The target is a DinB-like domain-containing protein from Myroides.

Target sequence: MSHLNYIKKAEGYKVEDALLNRIPVIVETLEEITKQNKWNFAYAEGKWTLKEVVQHLIDCERIFSYRALHIARQDTSILSGFDENIYVDNAKREDKGVSELVEEYVCLMKSIYFEFKGFTKDALALSNQVANYVVTVEEIGKIMYGHSLHHLDVIKERYLD

Starting minibinder: METLAQRLLKAFARLIAALRRDVAENFPDGAARAKARRRINRLERIHVEFVRKVQLEEEEDSD

The two are predicted to dock like this:
């Protein structure tokens, strides 16, 4: 299960420390994409460009942040899944520049760090069903860490020289 | 050993430099270039403030 693998990547961290420590790694990758002039590059037909990959990361961060908040606030309503391909396809119409995309992502990562830093121990321990699995608030933050690092590995392996 | 604040400061500075170079080389003169430069300048200021907060927390934890 990929969510369990993502949580495992953050083992040994307090969740807010994981969310803080990923920031320089992500920023270093954004710098490298820029240096190599690869923002509009896809490694094969039908694959996302790097702008689309980063937009996907941004969208996932928002959804995961909402799920964490929802559970932390003890809302018992059902949390549904989402279709990442539909999200990326519709985001293409927004025609964001690179500097705007980067600013948005960096601001979002800082906001999420503060979100998790602000949760009490009791809130972090709350759990509910998300899609097909049960997770705690804390585990959602660890999934965010693992998911973002997974995509950085894909970027380095398939897109960057 | 490099602290987290030192790593963040270096990473942000390098990203800012890369973005400035991209704008200088790949944007035509005019409103779009000016807007991109202003955004990068704002991003730089915000990053410095964030790094200082991280540094203060590291100093508190070491006491």

Every structure and binding outcome described here comes from prediction, and none has been measured.

## Variant 1: position 47

The first substitution is p.His47Asp, in the binder's second helix. The histidine packs against the target's Val106 and forms a hydrogen bond with its Lys110.

This change is expected to help a great deal, and it gives us the best design so far. Asp47 gives up the Val106 contact but forms a salt bridge with Lys110, and a negative charge probably suits that lysine better than a largely neutral ring does. The binder also gains contacts elsewhere: Phe12 with the target's Lys110, Leu19 with its Val102 and Asp22 with its Thr34.

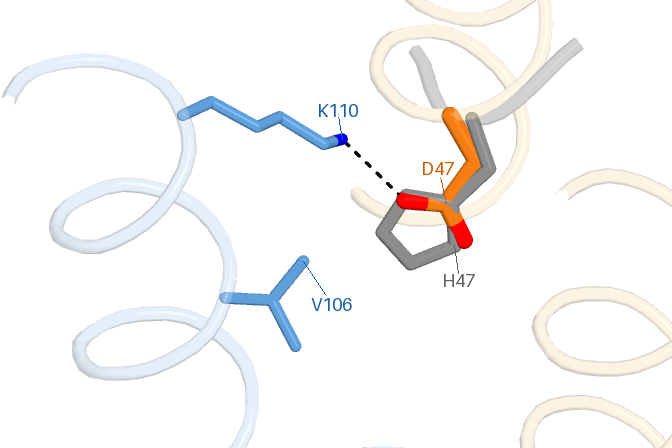
p.His47Asp beside target residues Val106 and Lys110, with the old side chain gray, the new one orange and the target's residues blue. Throughout, dashed lines are the polar contacts of just the one model drawn; the discussion ignores those that don't recur across predictions.

## Variant 2: positions 4 and 54

Next come p.Leu4Met in the first helix and p.Val54Ile in the second. Leu4 touches the target's Leu20 and Asn21, while Val54 reaches that same Leu20.

Together they are expected to help, so both are carried forward. Each keeps the old contacts, with Met4 extending to the target's Pro24 and Ile54 to its Tyr113. A little more hydrophobic reach may cover this patch better, though the credit cannot be divided between the two.

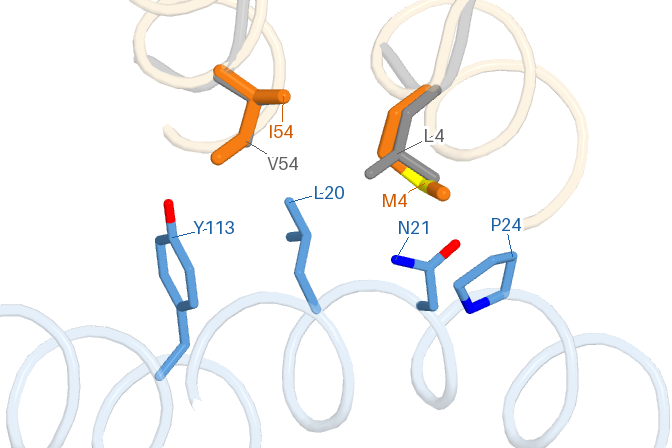
p.Leu4Met and p.Val54Ile with target residues Leu20, Asn21, Pro24 and Tyr113.

## Variant 3: position 14

In the first helix, p.Arg14His replaces an arginine that lies against the target's Glu31.

No real change in binding is expected, and Arg14 stays. Histidine touches the same glutamate, which suggests that a full positive charge is not essential here.

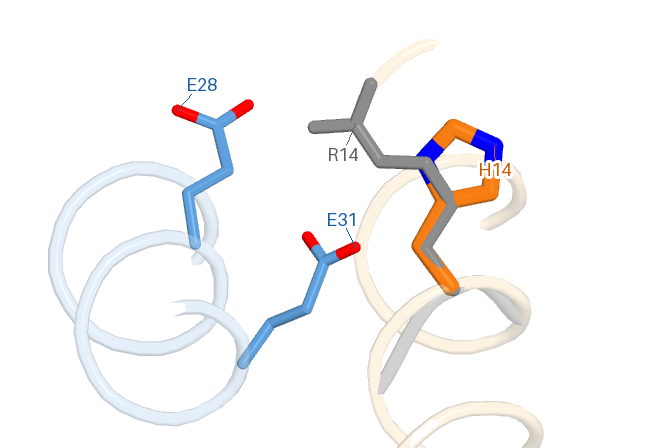
p.Arg14His near target residues Glu28 and Glu31.

## Variant 4: position 8

The substitution p.Leu8Phe puts a ring in the first helix, where leucine rests on the target's Ile23 and Pro24.

It is expected to hurt badly. Phe8 keeps those contacts and adds the target's Leu20, but the binder's Met4 loses Leu20 and Pro24, and its Phe12 loses Lys110. The ring seems to make room for itself at its neighbors' expense, so Leu8 is retained.

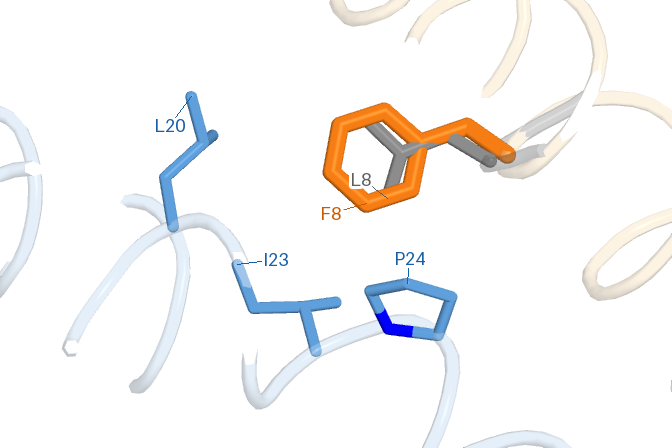
p.Leu8Phe with target residues Leu20, Ile23 and Pro24.

## Variant 5: positions 4 and 18

This variant combines p.Met4Ile and p.Ala18Ser, both in the first helix. Met4 covers the target's Leu20, Asn21 and Pro24, and Ala18 meets its Thr34.

The pair is expected to hurt and is dropped. The new residues touch the same partners as the old, so contacts don't explain the loss. Isoleucine and serine both favor helices less than the residues they replace, and either could be responsible.

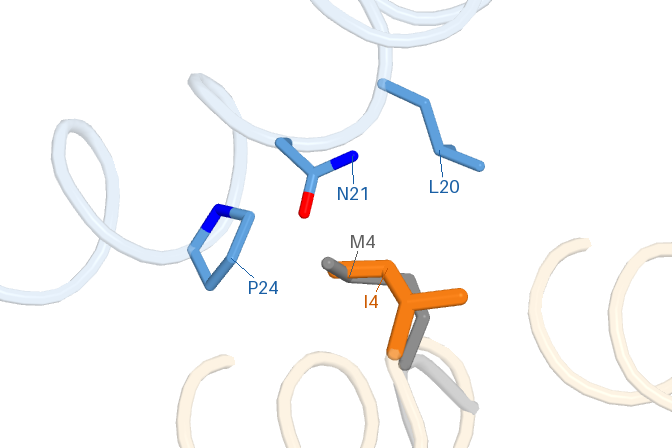
p.Met4Ile with target residues Leu20, Asn21 and Pro24.

## Variant 6: position 22

With p.Asp22Ala, the first helix loses an acidic side chain that sits against the target's Thr34.

Predicted binding holds steady, and the design keeps Asp22. Alanine only grazes the threonine, so that contact appears to contribute little.

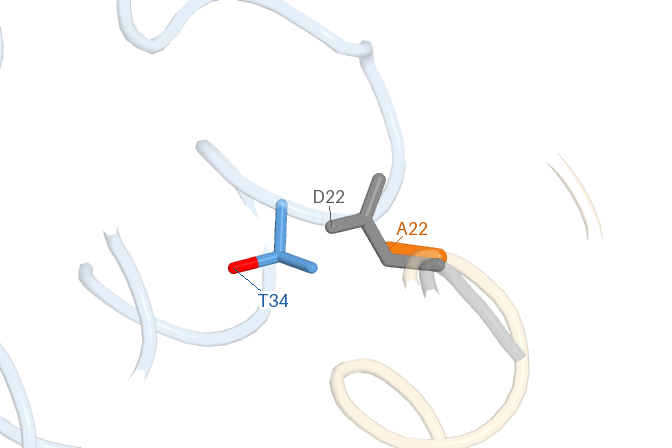
p.Asp22Ala beside target residue Thr34.

## Variant 7: positions 8 and 15

Two first-helix leucines change through p.Leu8Tyr and p.Leu15Met. Leu8 contacts the target's Ile23 and Pro24, while Leu15 nestles among its Val27, Leu30, Glu31 and Val102.

The combination is expected to hurt severely, and both leucines stay. Tyr8 keeps the old contacts, but Met15 no longer reaches Leu30. Although the binder's Ala11 picks up the target's Glu28, its Phe12 loses Ile23, Val27 and Lys110. Crowding by another ring at position 8 would fit the phenylalanine result, but the methionine may share the blame.

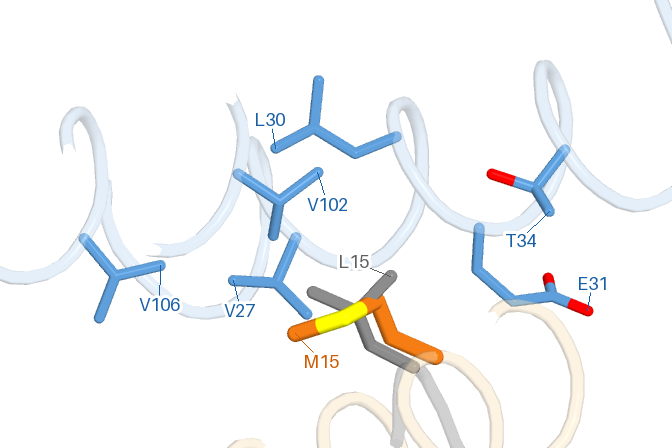
p.Leu15Met among target residues Val27, Leu30, Glu31, Thr34, Val102 and Val106.

## Variant 8: positions 12 and 50

Here p.Phe12Tyr and p.Phe50Tyr add a hydroxyl to a ring on each helix. Phe12 touches the target's Ile23, Val27 and Lys110, and Phe50 is surrounded by its Leu20, Ile23, Lys110, Tyr113 and Phe114.

These substitutions are expected to hurt a great deal and are set aside. Tyr12 loses Lys110, while Tyr50 keeps the same neighbors. Burying a hydroxyl without a hydrogen-bond partner is costly, which could be the trouble at either site or both.

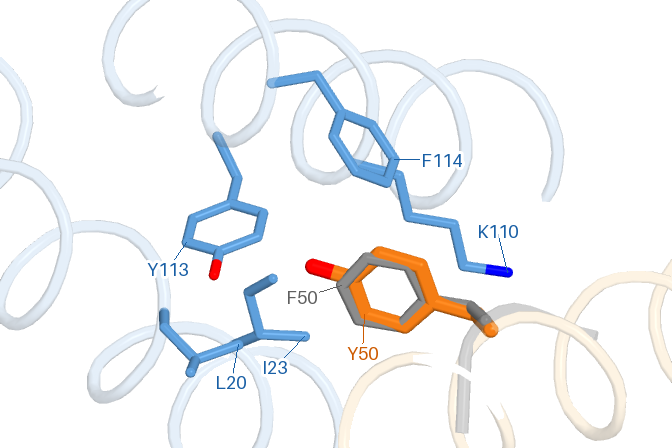
p.Phe50Tyr among target residues Leu20, Ile23, Lys110, Tyr113 and Phe114.

## Variant 9: position 57

Late in the second helix, p.Glu57Val removes a glutamate that forms a hydrogen bond with the target's Tyr113 and a salt bridge with its Lys117.

This is expected neither to help nor to hurt, so Glu57 remains. Valine scarcely reaches either partner. The lost bonds may be worth little because water competes for them at the edge of the interface.

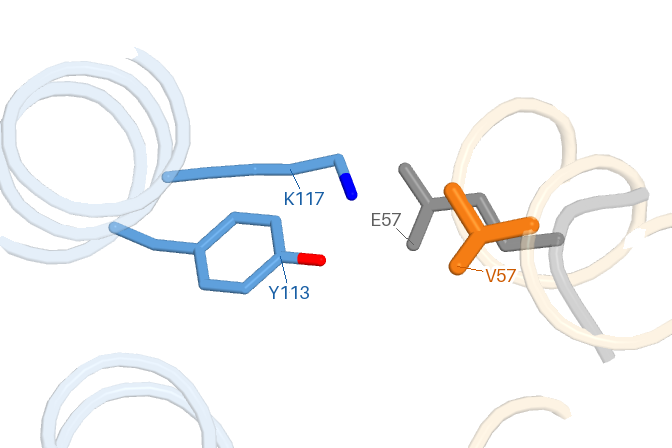
p.Glu57Val with target residues Tyr113 and Lys117.

## Variant 10: position 14

The substitution p.Arg14Lys keeps a positive charge where the first-helix arginine meets the target's Glu31.

The prediction is essentially unchanged, and the swap is not adopted. Lysine lies against Glu31 too. Taken with histidine, it suggests that this position accepts several polar side chains.

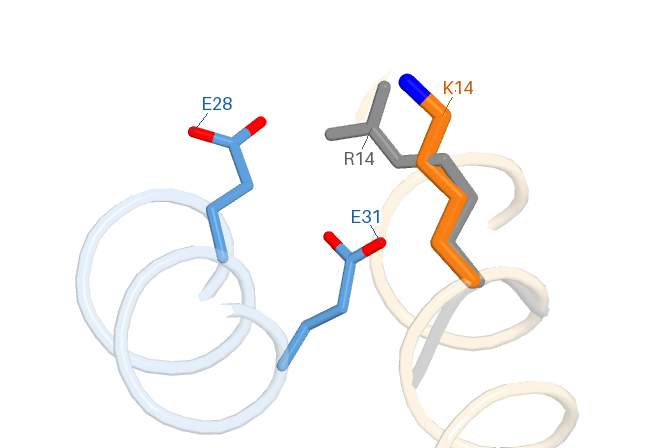
p.Arg14Lys near target residues Glu28 and Glu31.

## Variant 11: positions 52 and 53

Adjacent second-helix residues change with p.Arg52Gln and p.Lys53Tyr. Arg52 has no lasting contact with the target, whereas Lys53 leans on the target's Phe114.

The pair is expected to make little difference, and neither is kept. Gln52 also stays clear of the target, and Tyr53 takes over the Phe114 contact. Elsewhere the binder's Asp22 leaves Thr34, its Ile46 leaves Lys110, and its Glu57 loses the hydrogen bond to Tyr113, apparently at little net cost.

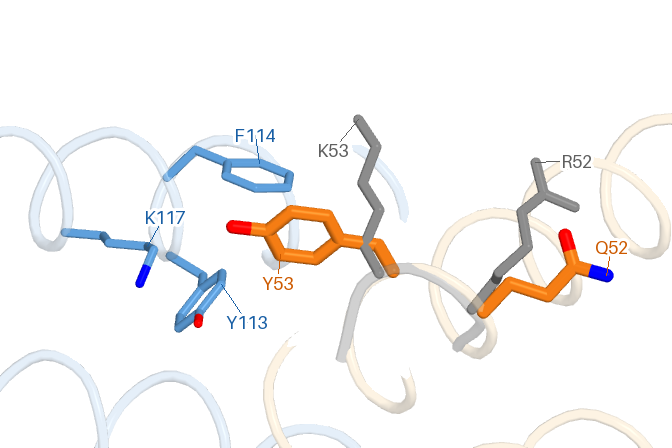
p.Lys53Tyr and p.Arg52Gln with target residues Tyr113, Phe114 and Lys117.

## Variant 12: positions 19 and 57

This variant pairs p.Leu19Tyr in the first helix with p.Glu57Gln in the second. Leu19 touches the target's Val102, and Glu57 bonds to its Tyr113 and Lys117.

Together they are expected to hurt considerably and are discarded. Tyr19 reaches Ser99 as well as Val102, while Gln57 only brushes Lys117. New polar links join the binder's Arg21 to Glu31 and its Arg39 to Ser99, but its Arg14, Leu15 and Ala18 lose their packing on the target's Glu31, Leu30 and Thr34, respectively. Since valine is tolerated at 57, the bulky tyrosine is the likelier cause.

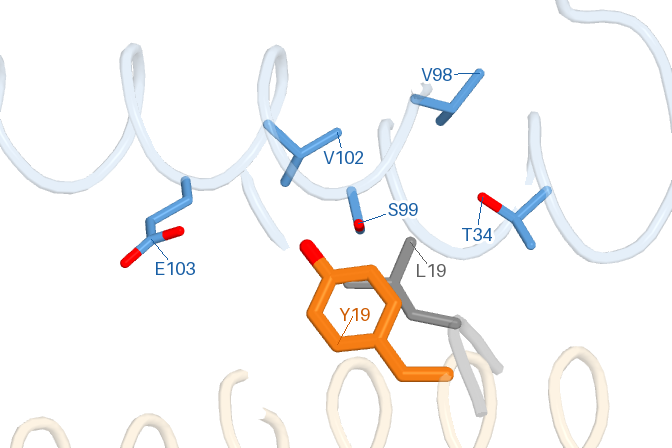
p.Leu19Tyr with target residues Thr34, Val98, Ser99, Val102 and Glu103.

## Variant 13: position 19

On its own, p.Leu19Phe exchanges the leucine next to the target's Val102 for a hydrophobic ring.

This too is expected to hurt badly, and Leu19 stays. Phe19 spreads over the target's Thr34, Val98, Ser99 and Val102, and the binder's Phe12 gains Val106. However, the binder's Leu15 loses Val102, and its Arg7 loses both Pro24 and a salt bridge to Glu28. The extra bulk probably shifts how the whole first helix sits.

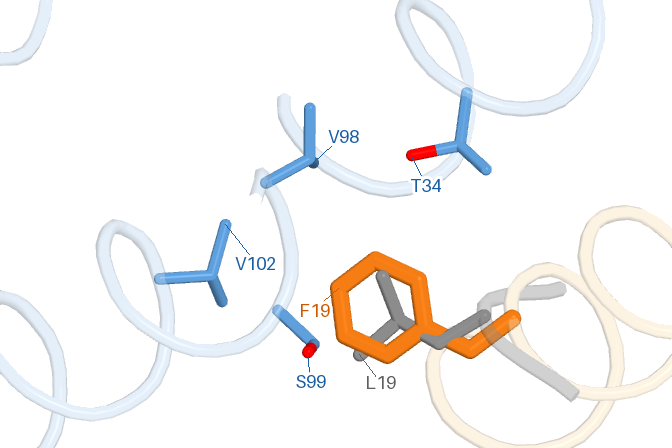
p.Leu19Phe with target residues Thr34, Val98, Ser99 and Val102.

## Variant 14: position 19

With p.Leu19Asn, a polar side chain of roughly similar size replaces the leucine that contacts the target's Val102.

Asparagine is expected to hurt greatly and is not kept. It makes no stable contact with the target, and the binder's Leu15, Asp22 and Arg39 lose packing on Leu30, Thr34 and Glu103, respectively. Avoiding bulk is apparently not enough, as the site also seems to need a hydrophobic group.

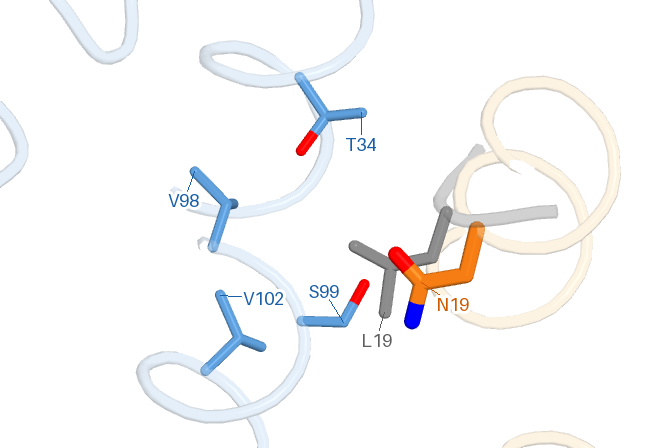
p.Leu19Asn near target residues Thr34, Val98, Ser99 and Val102.

## Variant 15: position 39

In the second helix, p.Arg39Asn shortens a residue that lies across the target's Ser99, Glu100 and Glu103 and forms a salt bridge with Glu103.

Binding is expected to stay about the same, so Arg39 is retained. Asparagine trades those contacts for a hydrogen bond to Ser99. Even beside acidic residues, this positive charge seems dispensable.

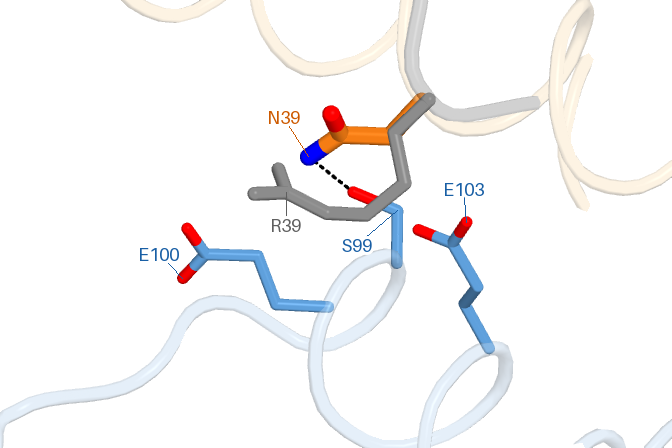
p.Arg39Asn with target residues Ser99, Glu100 and Glu103.

## Variant 16: position 19

The substitution p.Leu19Ala trims the leucine facing the target's Val102 down to a methyl group.

The trim is expected to hurt severely, leaving Leu19 in place. Alanine falls short of the target, the binder's Ala18 and Asp22 both lose Thr34, and its Arg39 loses Glu100. With larger, smaller and polar replacements all faring poorly, leucine likely has the size and hydrophobicity needed to support the surrounding packing.

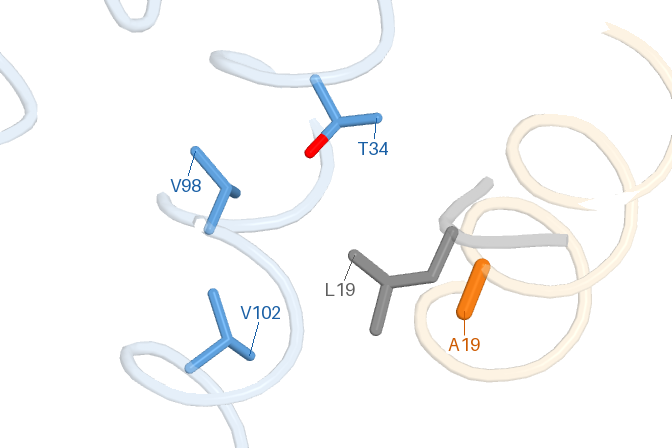
p.Leu19Ala near target residues Thr34, Val98 and Val102.

## Variant 17: position 43

In p.Leu43Ile, a second-helix leucine touching the target's Glu103 and Val106 gives way to its isomer.

Little effect is expected either way, and the leucine stays. Ile43 keeps Glu103 but misses Val106, suggesting some tolerance for shape here.

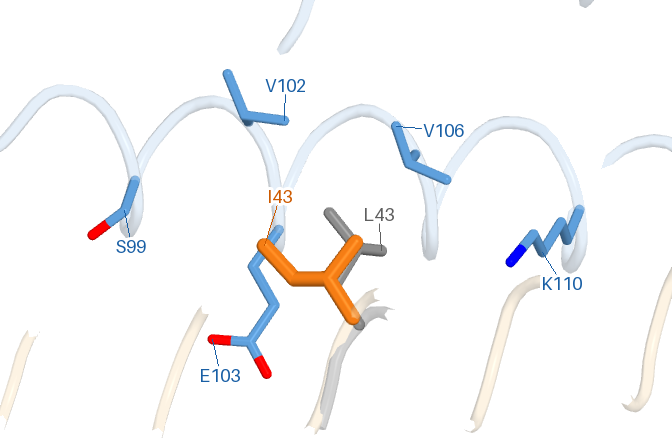
p.Leu43Ile with target residues Ser99, Val102, Glu103, Val106 and Lys110.

## Variant 18: position 39

Now p.Arg39Val puts a compact hydrophobic residue where arginine spans the target's Ser99, Glu100 and Glu103 and pairs its charge with Glu103.

Valine is expected to help, and this becomes the best design so far. It packs against the same residues without the salt bridge. The binder's Lys35 gains a salt bridge to the target's Glu100, while its Leu19 loses direct contact with Val102. Because asparagine brings no gain, shortening alone is an unlikely explanation. Snug nonpolar packing and the new charge pair may both contribute.

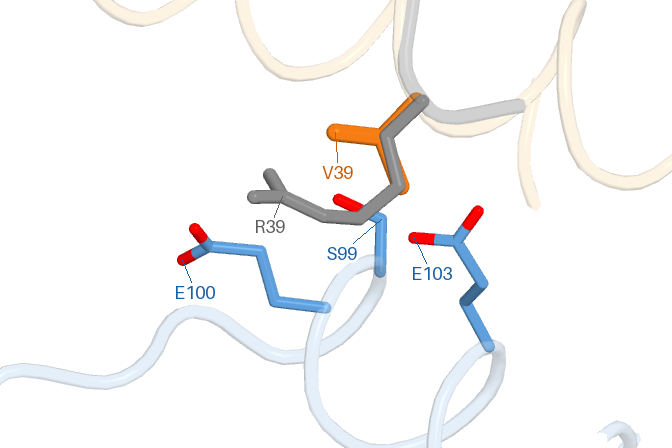
p.Arg39Val with target residues Ser99, Glu100 and Glu103.

## Variant 19: position 53

Here p.Lys53Tyr appears alone, replacing the second-helix lysine that rests on the target's Phe114.

It is expected to leave binding much as it was, and is not carried forward. Tyr53 keeps the Phe114 contact, while the binder's Glu57 again loses its hydrogen bond to Tyr113. A ring seems to offer no net advantage over lysine's long carbon chain.

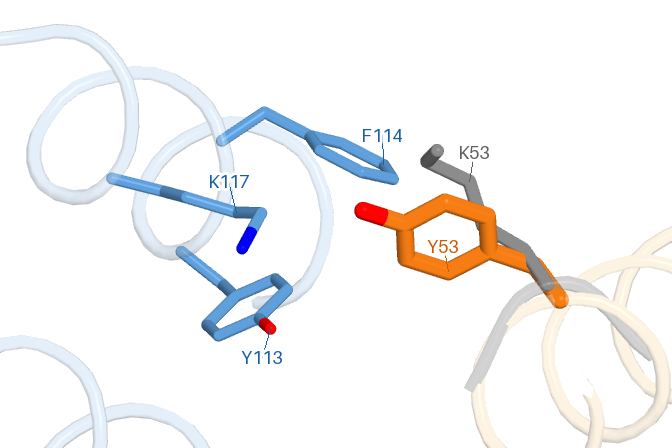
p.Lys53Tyr with target residues Tyr113, Phe114 and Lys117.

## The best design overall

The best design is variant 18, which carries p.Leu4Met, p.Arg39Val, p.His47Asp and p.Val54Ile. It is predicted to bind far better than the starting design, and its interface is modelled with confidence.

Final sequence: METMAQRLLKAFARLIAALRRDVAENFPDGAARAKARRVINRLERIDVEFVRKIQLEEEEDSD

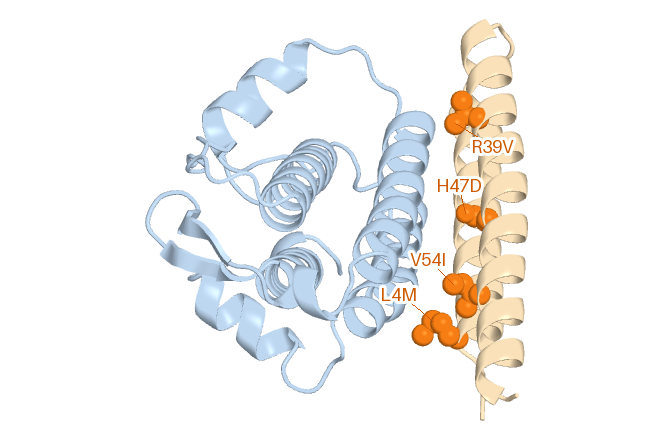
The whole final complex, with the target pale blue, the binder pale orange and side chains that differ from the start shown as orange spheres.

## What this target wants

The predictions favor a closely fitted hydrophobic core. The binder's Leu8, Phe12, Leu15 and Phe50 cover the target surface formed by Leu20, Ile23, Pro24, Val27, Leu30, Tyr113 and Phe114, with Met4 and Ile54 extending that cover as a pair. Leucine is strongly preferred at binder position 19, near the target's Val102, even though the final model shows no direct contact there.

Around this core, the predictions favor aspartate at binder position 47, facing the target's Lys110, which gives the largest single gain. They also favor valine at 39, against the target's Ser99, Glu100 and Glu103. Binder positions 14, 22, 43, 52, 53 and 57 tolerate at least some substitution, with no gain from those tried.

The predictions argue against aromatic rings at binder positions 8 and 19, and against tiny or polar residues at 19. They also disfavor tyrosines at 12 and 50, and Ile4 with Ser18, though each is tested only as a pair. Above all, they disfavor bulk that wins new contacts for one side chain while pulling its neighbors off the target.